# Fitting an antibody to a charged helical face

How do you grip a surface on which acids, bases and small hydrophobic patches sit side by side? Each charge must find a partner or stay in water, while the nonpolar patches need covering. That was the problem posed by this largely helical site on a BLUF domain-containing protein from Blastomonas marina.

The target: MERLIYTSEANGRLSGDEVFEIVETSARNNAKRDISGFLIFKDGRFLQLIEGETDSLEVLMQTLERDPRHHSIRTVKRTAANQREFDGWRMRRFNVSDAERHLREIADKIDQPDARATIMPLVEEFLAG

The starting antibody Fv: VH: QVQLVQSGAEVKKPGASVKVSCRASGYTADVSYDSWVRQAPGQGLEWMGWILPDYNAIDYSQKLQGRVTMTTDTSTNTVYMELRTLQSDDTAVYYCAREAFYFDSENKLIYKFVWGQGTTVTVSS VL: DVVMTQSPLSLPVTLGQPASISCRSSQSLLQSWGTTYLNWFQQGPGQSPRRLIYKVSNRDSGVPDRFSGSGSGTDFTLKISRVEAEDVGVYYCMQTSPSRFTFGGGTKVEIK

Structure prediction before any mutation:
């Protein structure tokens, strides 16, 4: 199984309803493919963490590339994973209005210290920029 | 085992519209992406657009933007392509194609790329 | 969108001999997640296309092992190790990422 973190840019200005639809669609599709993760939307940019079987993630990445609601997909990190860190999170949405609480929620969800040390700096960097 | 069956041939006059159907049978994919591709006589393949119902997303080729509409009817497992304002250079064979992904009982990815039989559309005055 | 250029346009071949078809893309097809979505299709006379190769080098189900795909970045090749009579037709490369689907112009393979 693998863990993939990517960023992308939204096309145009997304409304709150449009962001909600993206999250809901992702949660439905991730449940079908045994993929876990979360999505952060900030200032017209996305950060998404996804974890699951390699083939499932590659199908999802191909799907995401075709989604016209964003562009400029950039993989930030792709790592082998021996266990899920975000089991039960099909696409947890985080907004920026309470970033400290959201960082704690993400950090607390991670069981393995090495996974936390890899993931949290990337999330913090995304939120700072 | 997946089969795509398209509606029959059509003859149209310039300025008319055509709507071609494509019905899938054989299985339910975990993920499917439906495209329309056309081929004018003696020419190569030209992608027209795709529909991703699971993501509520549709995209069309730049050339056909504004003249083509793709829709689905999930109750009949059918996709439709409508091309409006037909001209003689729209004469072609129109294919539906499905990328289908599903996981077998051992969680092994099965990836199929299936084409319909084609629908000849002739636009003549 | 990505422009796909095939060569040659016409490829007369001798039965039992190898054949090679080139496909070049206007930009790299290597995705940031390490995958390349380059496909090869064959279309026999009067038939719908069928896929031969996906993700550069993976043979589709039921495709003979005399077909192989290779390449990276912008340059891709389909090879037939020993051409058989059933290999007649037009061969197309196609990318499905990073842009909307685009096909190469086709290479007509015929027995001389």
């Amino acid at each position: 199984m693998e863990r993939l973190i990517y960023t992308s840019e939204a096309n145009g200005r997304l409304s709150g309803d449009e962001v909600f639809e993206i999250v809901e669609t992702s949660a439905r599709n991730n449940a079908k493919r045994d993929i876990s993760g979360f999505l952060i939307f900030k200032d017209g940019r996305f950060l998404q963490l996804i974890e699951g079987e390699t083939d499932s993630l590659e199908v999802l990445m191909q799907t995401l590339e075709r989604d016209p609601r964003h562009h400029s997909i950039r993989t930030v990190k792709r790592t082998a994973a021996n266990q899920r860190e975000f089991d039960g999170w099909r696409m947890r949405r985080f907004n920026v209005s309470d970033a400290e609480r959201h960082l704690r929620e993400i950090a607390d969800k991670i069981d393995q210290p090495d996974a936390r040390a890899t993931i949290m700096p990337l999330v913090e960097e995304f939120l700072a920029g | 085992q997946v089969q795509l069956v398209q509606s029959g041939a059509e003859v149209k006059k310039p300025g008319a519209s055509v709507k071609v159907s494509c019905r899938a049978s054989g299985y339910t994919a975990d993920v499917s992406y439906d495209s329309w591709v056309r081929q004018a006589p003696g020419q190569g393949l030209e992608w027209m657009g795709w529909i991703l119902p699971d993501y509520n997303a549709i995209d069309y080729s730049q050339k056909l933007q504004g003249r083509v509409t793709m829709t689905t009817d999930t109750s009949t497992n059918t996709v439709y392509m409508e091309l409006r304002t037909l001209q003689s250079d729209d004469t072609a064979v129109y294919y539906c194609a499905r990328e289908a992904f599903y996981f077998d009982s051992e969680n092994k990815l099965i990836y199929k790329f299936v084409w319909g039989q084609g629908t000849t559309v002739t636009v003549s005055s | 969108d990505v422009v796909m250029t095939q060569s040659p346009l016409s490829l007369p071949v001798t039965l039992g001999q190898p054949a090679s078809i080139s496909c070049r893309s206007s930009q790299s097809l290597l995705q940031s997640w390490g995958t390349t979505y380059l496909n090869w299709f064959q279309q026999g006379p009067g038939q719908s296309p069928r896929r031969l190769i996906y993700k550069v080098s993976n043979r589709d189900s039921g495709v003979p092992d005399r077909f192989s795909g290779s390449g990276s970045g912008t340059d891709f090749t389909l090879k037939i190790s020993r051409v058989e009579a059933e290999d007649v037709g037009v061969y197309y490369c196609m990318q499905t990422s990073p842009s909307r689907f685009t096909f190469g112009g086709g290479t007509k393979v015929e027995i001389k």

Numbering runs sequentially along each chain, and the parent is the best design so far. Every structure and verdict here came from computation, with nothing measured at the bench.

## 1. VL 32 and 97

We begin with VL serine 32 to glutamine and serine 97 to alanine. Ser32 had touched target Arg74 and hydrogen-bonded to Thr75; Ser97 had grazed target Glu65.

Predicted association was on par with the parent, which stayed. Gln32 made backbone hydrogen bonds with target Glu65 and Thr75, apparently an even trade.

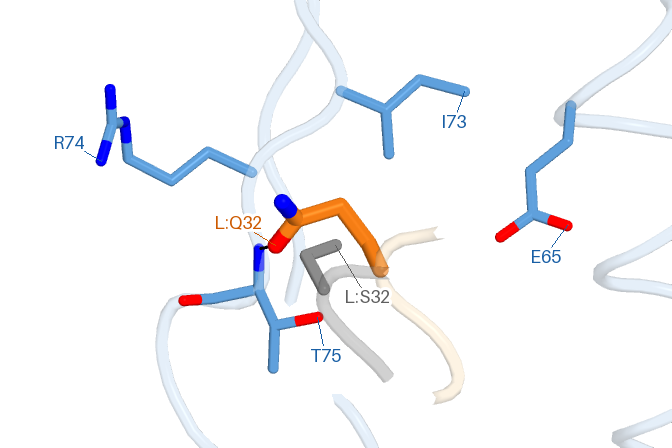
VL serine 32 to glutamine near target Glu65 and Thr75, with the old side chain gray, the new orange and target residues blue. These views use one predicted model apiece and draw its polar contacts as dashes; the description keeps to bonds found in a majority of the models.

## 2. VH 103 and 109, VL 32 and 101

This mutant took VH phenylalanine 103 to asparagine and leucine 109 to phenylalanine, plus VL serine 32 to lysine and phenylalanine 101 to tyrosine. The originals had contacted, respectively, target Ser56, Asp55 and Val59, Arg74 and Thr75, and Arg66.

The model indicated severely impaired binding. With no reliable placement of the antibody, contacts could not explain it.

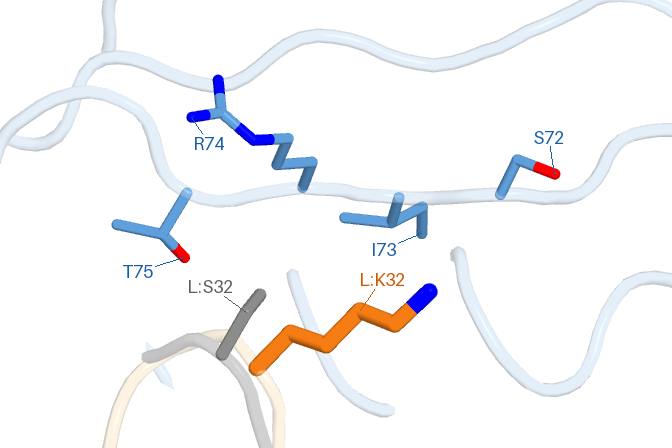
VL serine 32 to lysine, with target Ile73, Arg74 and Thr75.

## 3. VH 55, VL 32, 34 and 101

Next came VH tyrosine 55 to valine, with VL serine 32 to glutamate, glycine 34 to proline and phenylalanine 101 to histidine. Tyr55 had lain against target Thr25, Asn29, Leu60 and Thr63. Ser32 had met target Thr75, Phe101 Arg66, and Gly34 nothing consistently.

I'd call this roughly neutral for predicted binding, and the parent stayed. But the antibody docked differently, with VH Val55 on target Phe41, so the tie said little about the original site.

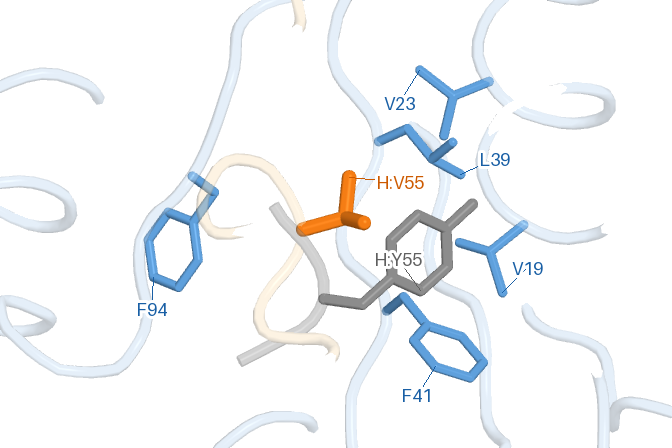
VH tyrosine 55 to valine, the old binder superposed on the new pose, with target Leu39, Phe41 and Phe94.

## 4. VL 31

Here the sole edit was VL glutamine 31 to asparagine. Gln31 had only brushed target Glu65.

Predicted affinity went up, and this became the parent. Asn31 settled against target Glu65, while VL Ser32 switched its hydrogen bonding from target Thr75 to Glu65. VH Tyr111 also bonded to target Glu58. The shorter amide probably let the loop seat better.

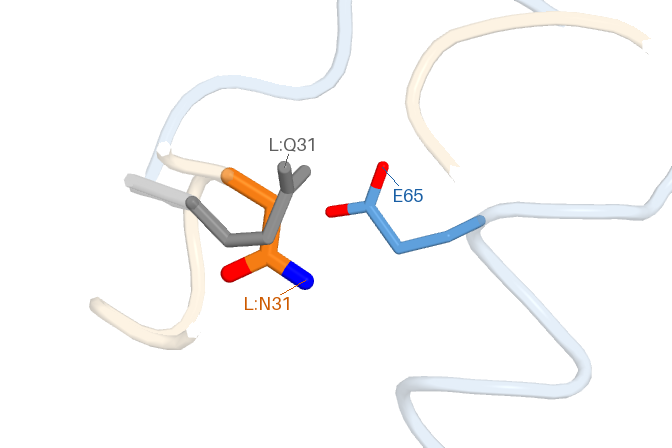
VL glutamine 31 to asparagine, beside target Glu65.

## 5. VL 37

Now consider VL tyrosine 37 to arginine. The tyrosine had hydrogen-bonded to target Glu58 and rested on Gln62.

The edit was unfavorable for modelled binding. Arg37 formed salt bridges with target Glu58 and Glu65, but VL Asn31 and Ser32 lost their hold on Glu65. Perhaps the new ion pairs could not repay those losses and the cost of desolvating arginine.

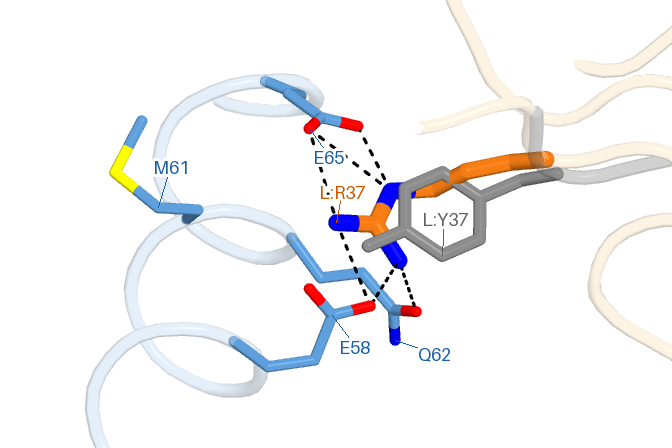
VL tyrosine 37 to arginine, among target Glu58, Gln62 and Glu65.

## 6. VH 52, 101 and 109, VL 97

This mutant combined VH leucine 52 to phenylalanine, phenylalanine 101 to tryptophan and leucine 109 to phenylalanine with VL serine 97 to lysine. Phe101 had covered target Val59 and Gln62, and Leu109 Asp55 and Val59. Leu52 had skimmed target Thr63, and Ser97 Glu65.

Predicted association was disfavored relative to the parent. The larger residues at 101 and 109 found no new partners, and Lys97 made no salt bridge. Phe52 reached target Thr63 as VH Tyr33 and Tyr55 lost it, suggesting crowding.

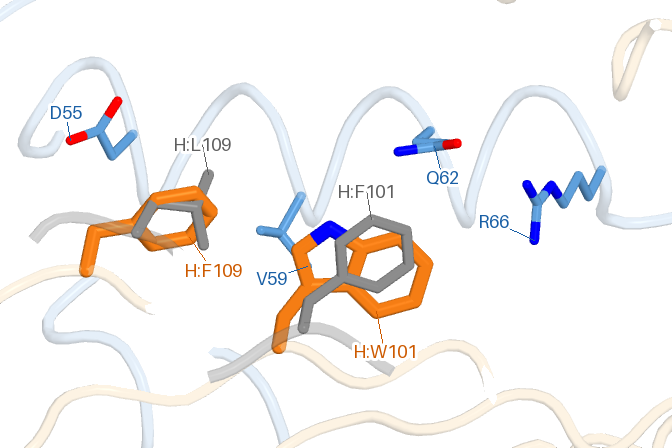
VH phenylalanine 101 to tryptophan and leucine 109 to phenylalanine, with target Asp55, Val59 and Gln62.

## 7. VH 52, VL 33, 35 and 97

The edits were VH leucine 52 to asparagine and VL tryptophan 33 to tyrosine, threonine 35 to valine and serine 97 to threonine. Trp33 had nestled among target Leu4, Leu57, Glu58, Met61 and Arg78. The others had only grazed target Thr63, Glu58 and Glu65, respectively.

The model indicated improved binding, and all four were carried forward. VL Tyr33 kept the packing and added hydrogen bonds to target Glu2 and the Thr54 backbone, while Val35 pressed against Glu58. Asn52 had no lasting contact, and Thr97 remained peripheral. A ring tipped with a hydroxyl plausibly suited this polar-rimmed pocket, though no edit was tested alone.

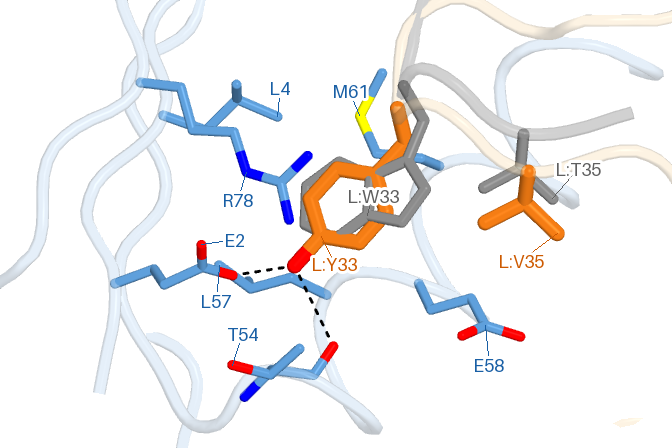
VL tryptophan 33 to tyrosine and threonine 35 to valine, with target Glu2, Leu4, Thr54, Glu58 and Met61.

## 8. VH 101

What about VH phenylalanine 101 to arginine? The ring had lain over target Val59 and Gln62.

I'd call it a loser for predicted binding. Arg101 still touched target Val59 and hydrogen-bonded to Gln62, but its charge came close to Arg66. Repulsion was the likely cost.

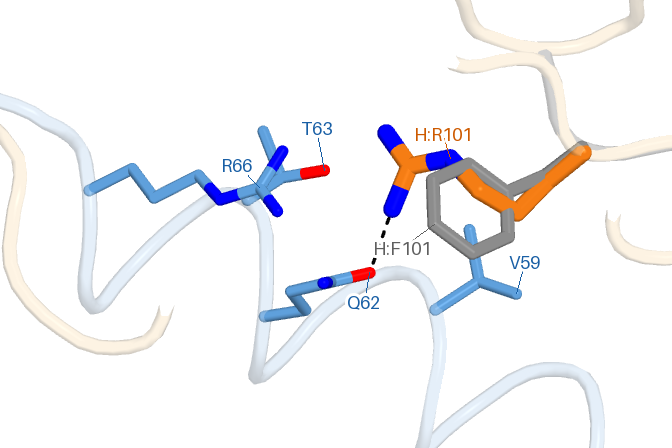
VH phenylalanine 101 to arginine, near target Val59, Gln62 and Arg66.

## 9. VH 50, VL 55

This mutant paired VH tryptophan 50 to glutamate with VL lysine 55 to asparagine. Trp50 had leaned on target Arg66, and Lys55 had formed a salt bridge with target Glu58.

Predicted affinity went down sharply. Glu50 paired with target Arg66, while Asn55 lost touch with the target. One salt bridge apparently could not replace another plus a large ring, although either edit might have dominated.

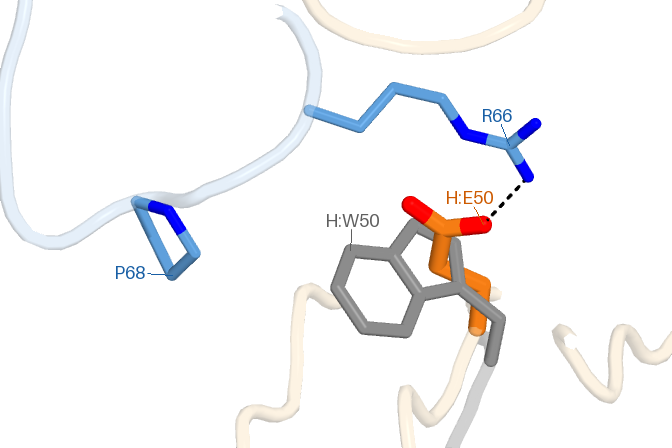
VH tryptophan 50 to glutamate, with target Arg66 and Pro68.

## 10. VH 103, VL 33, 37 and 55

Here VH phenylalanine 103 to glutamate joined VL tyrosine 33 to valine, tyrosine 37 to phenylalanine and lysine 55 to asparagine. Phe103 had covered target Asp55 and Ser56, Tyr33 had filled the pocket at target Met61, and Tyr37 and Lys55 had bonded to target Glu58.

The set was highly unfavorable for modelled binding. No trustworthy complex emerged, so I can only suspect that too many anchors went at once.

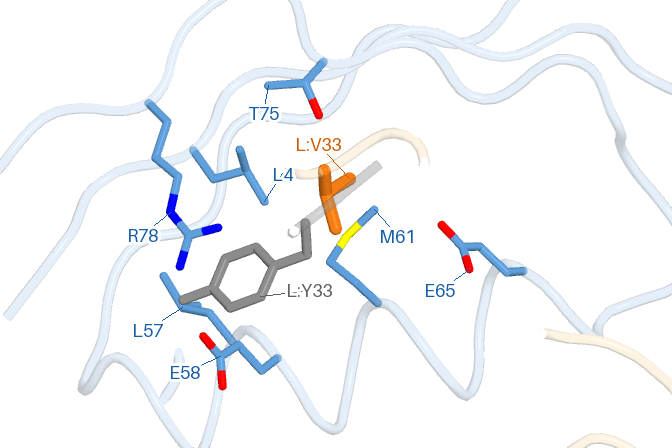
VL tyrosine 33 to valine, with target Leu4, Leu57, Met61 and Arg78.

## 11. VH 55 and 56

Two neighbors changed: VH tyrosine 55 to asparagine and asparagine 56 to lysine. Tyr55 had spanned target Thr25, Asn29 and Thr63, and Asn56 had hydrogen-bonded to target Glu21.

Predicted association was weaker than the parent's. Asn55 retained only target Thr25, and Lys56 never paired with Glu21. The loop probably lost both coverage and a well-placed hydrogen bond.

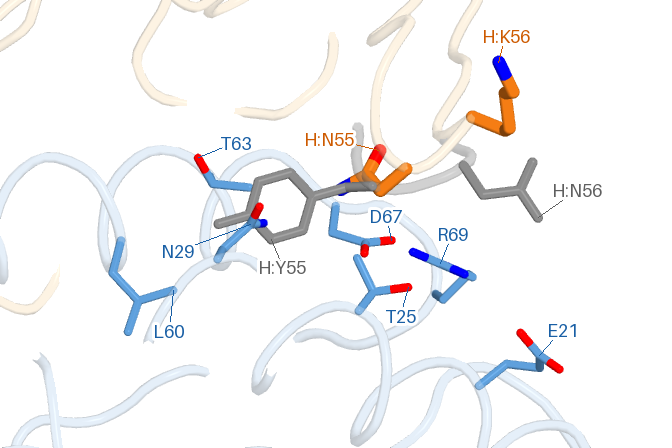
VH tyrosine 55 to asparagine and asparagine 56 to lysine, with target Glu21, Thr25, Asn29 and Thr63.

## 12. VH 56, VL 35, 37 and 99

This mutant carried VH asparagine 56 to phenylalanine and VL valine 35 to arginine, tyrosine 37 to phenylalanine and serine 99 to threonine. Asn56 had bonded to target Glu21, Val35 and Tyr37 had met Glu58, and Ser99 had touched Arg66.

The model indicated impaired binding. The phenylalanines could not make their predecessors' hydrogen bonds, and Arg35 paired with target Glu58 but approached Arg78. Thr99 kept its contact. Lost bonds and repulsion may both have contributed.

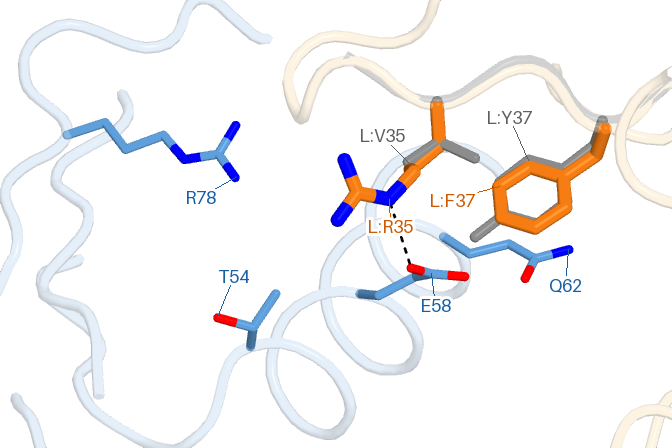
VL tyrosine 37 to phenylalanine and valine 35 to arginine, with target Glu58, Gln62 and Arg78.

## 13. VH 103 and 109, VL 33 and 55

Next were VH phenylalanine 103 to lysine and leucine 109 to tyrosine, with VL tyrosine 33 to aspartate and lysine 55 to phenylalanine. The VH pair had covered target Asp55, Ser56 and Val59. Tyr33 had occupied its pocket, and Lys55 had paired with target Glu58.

I'd call this a heavy loser for predicted binding. Tyr109 stayed engaged, but Lys103 came away and Phe55 lost the salt bridge. Asp33 kept only target Met61 and sat near Glu65, likely swapping packing for repulsion.

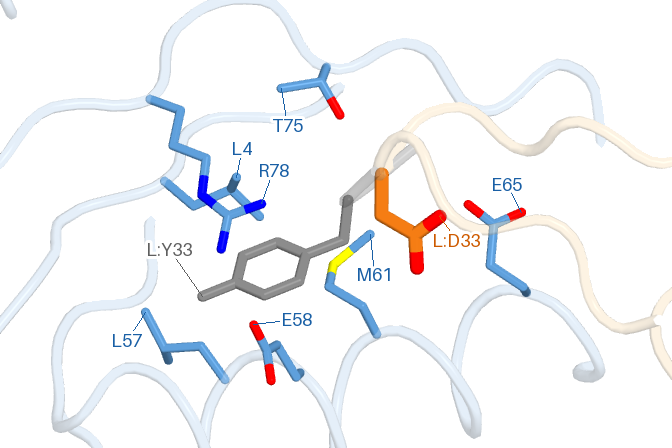
VL tyrosine 33 to aspartate, with target Leu57, Met61 and Glu65.

## 14. VH 33, VL 101

Now take VH tyrosine 33 to glutamine and VL phenylalanine 101 to aspartate. Both rings had rested against target Arg66.

Predicted affinity fell steeply. The model could not place the antibody with confidence, leaving lost aromatic contact with arginine as only a plausible explanation.

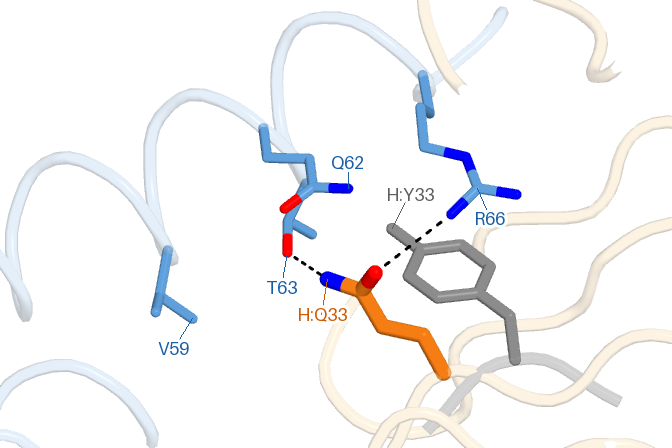
VH tyrosine 33 to glutamine, with target Thr63 and Arg66.

## 15. VH 57, VL 98

These edits were VH alanine 57 to leucine and VL proline 98 to arginine. Neither original residue had touched the target consistently.

The pair was favorable for modelled binding and gave the new parent. Leu57 reached target Asp67 and Arg69, and Arg98 formed a salt bridge with target Glu65. VH Trp50 let go of target Arg66 and VH Phe101 of Gln62, but recruiting two idle positions apparently outweighed that.

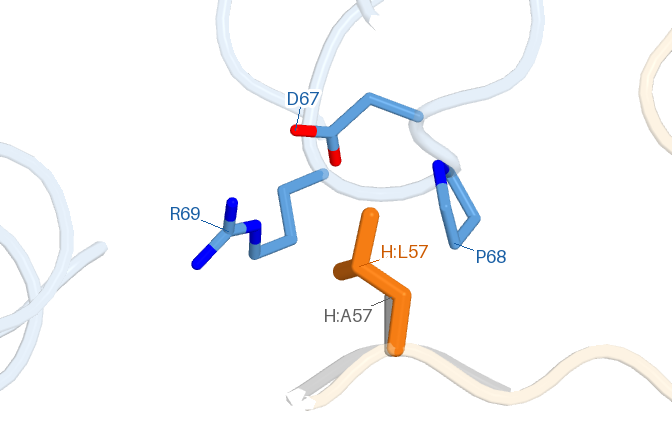
VH alanine 57 to leucine, beside target Asp67, Pro68 and Arg69.

## 16. VH 109, VL 37

This mutant combined VH leucine 109 to valine with VL tyrosine 37 to leucine. Leu109 had contacted target Asp55 and Val59; Tyr37 had bonded to target Glu58 and touched Gln62.

Predicted association matched the parent's, which stayed. Val109 kept its partners and added a backbone hydrogen bond to target Asp55. Leu37 kept only target Gln62, so gains and losses seemingly balanced.

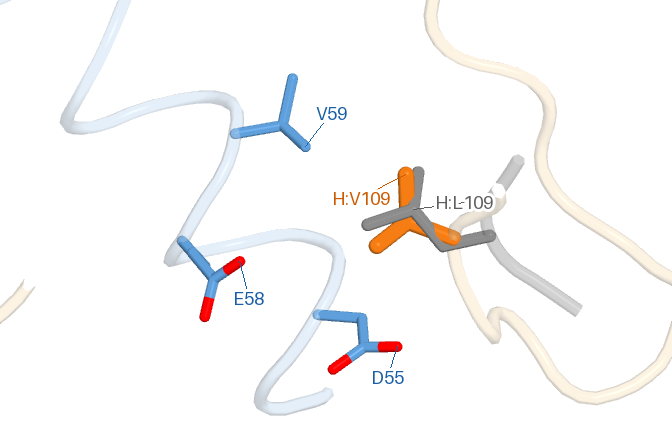
VH leucine 109 to valine, with target Asp55, Glu58 and Val59.

## What this target wants

The best design was mutant 15, which accumulated the edits of mutants 4, 7 and 15 and was predicted to bind far better than the start.

Its sequence: VH: QVQLVQSGAEVKKPGASVKVSCRASGYTADVSYDSWVRQAPGQGLEWMGWINPDYNLIDYSQKLQGRVTMTTDTSTNTVYMELRTLQSDDTAVYYCAREAFYFDSENKLIYKFVWGQGTTVTVSS VL: DVVMTQSPLSLPVTLGQPASISCRSSQSLLNSYGVTYLNWFQQGPGQSPRRLIYKVSNRDSGVPDRFSGSGSGTDFTLKISRVEAEDVGVYYCMQTTRSRFTFGGGTKVEIK

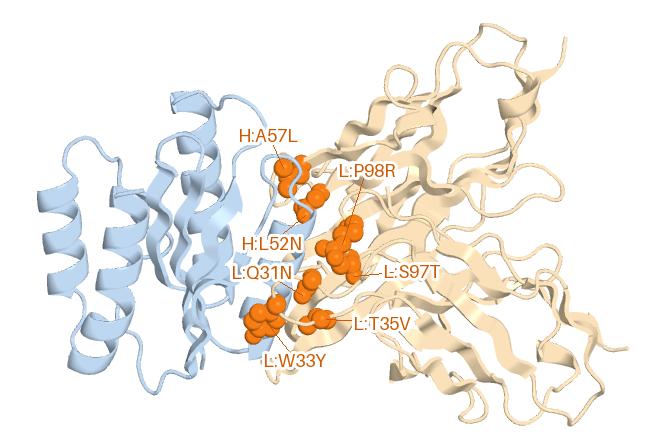
The final complex, target pale blue and binder pale orange, with side chains that differ from the start as orange spheres.

The predictions favored an aromatic at VL 33, with tyrosine reaching both the hydrophobic pocket and its polar rim. They favored VL Asn31 and Arg98 at target Glu65, and VL Val35 and Lys55 at target Glu58. VL 37 accepted tyrosine or, alongside another edit, leucine.

They also favored keeping rings around target Arg66, from VH Tyr33 and VL Phe101, with VH Glu99 supplying the countercharge. VH Phe101, Phe103 and an aliphatic residue at 109 covered target Asp55, Ser56 and Val59, while VH Tyr55, Asn56 and Leu57 offered a ring, a hydrogen bond and extra reach. Most of these preferences came from grouped edits and remain tentative.

What the predictions disfavored was extra bulk around target Val59 and Thr63, a charge placed beside its like, and giving up a well-seated ring to gain a salt bridge.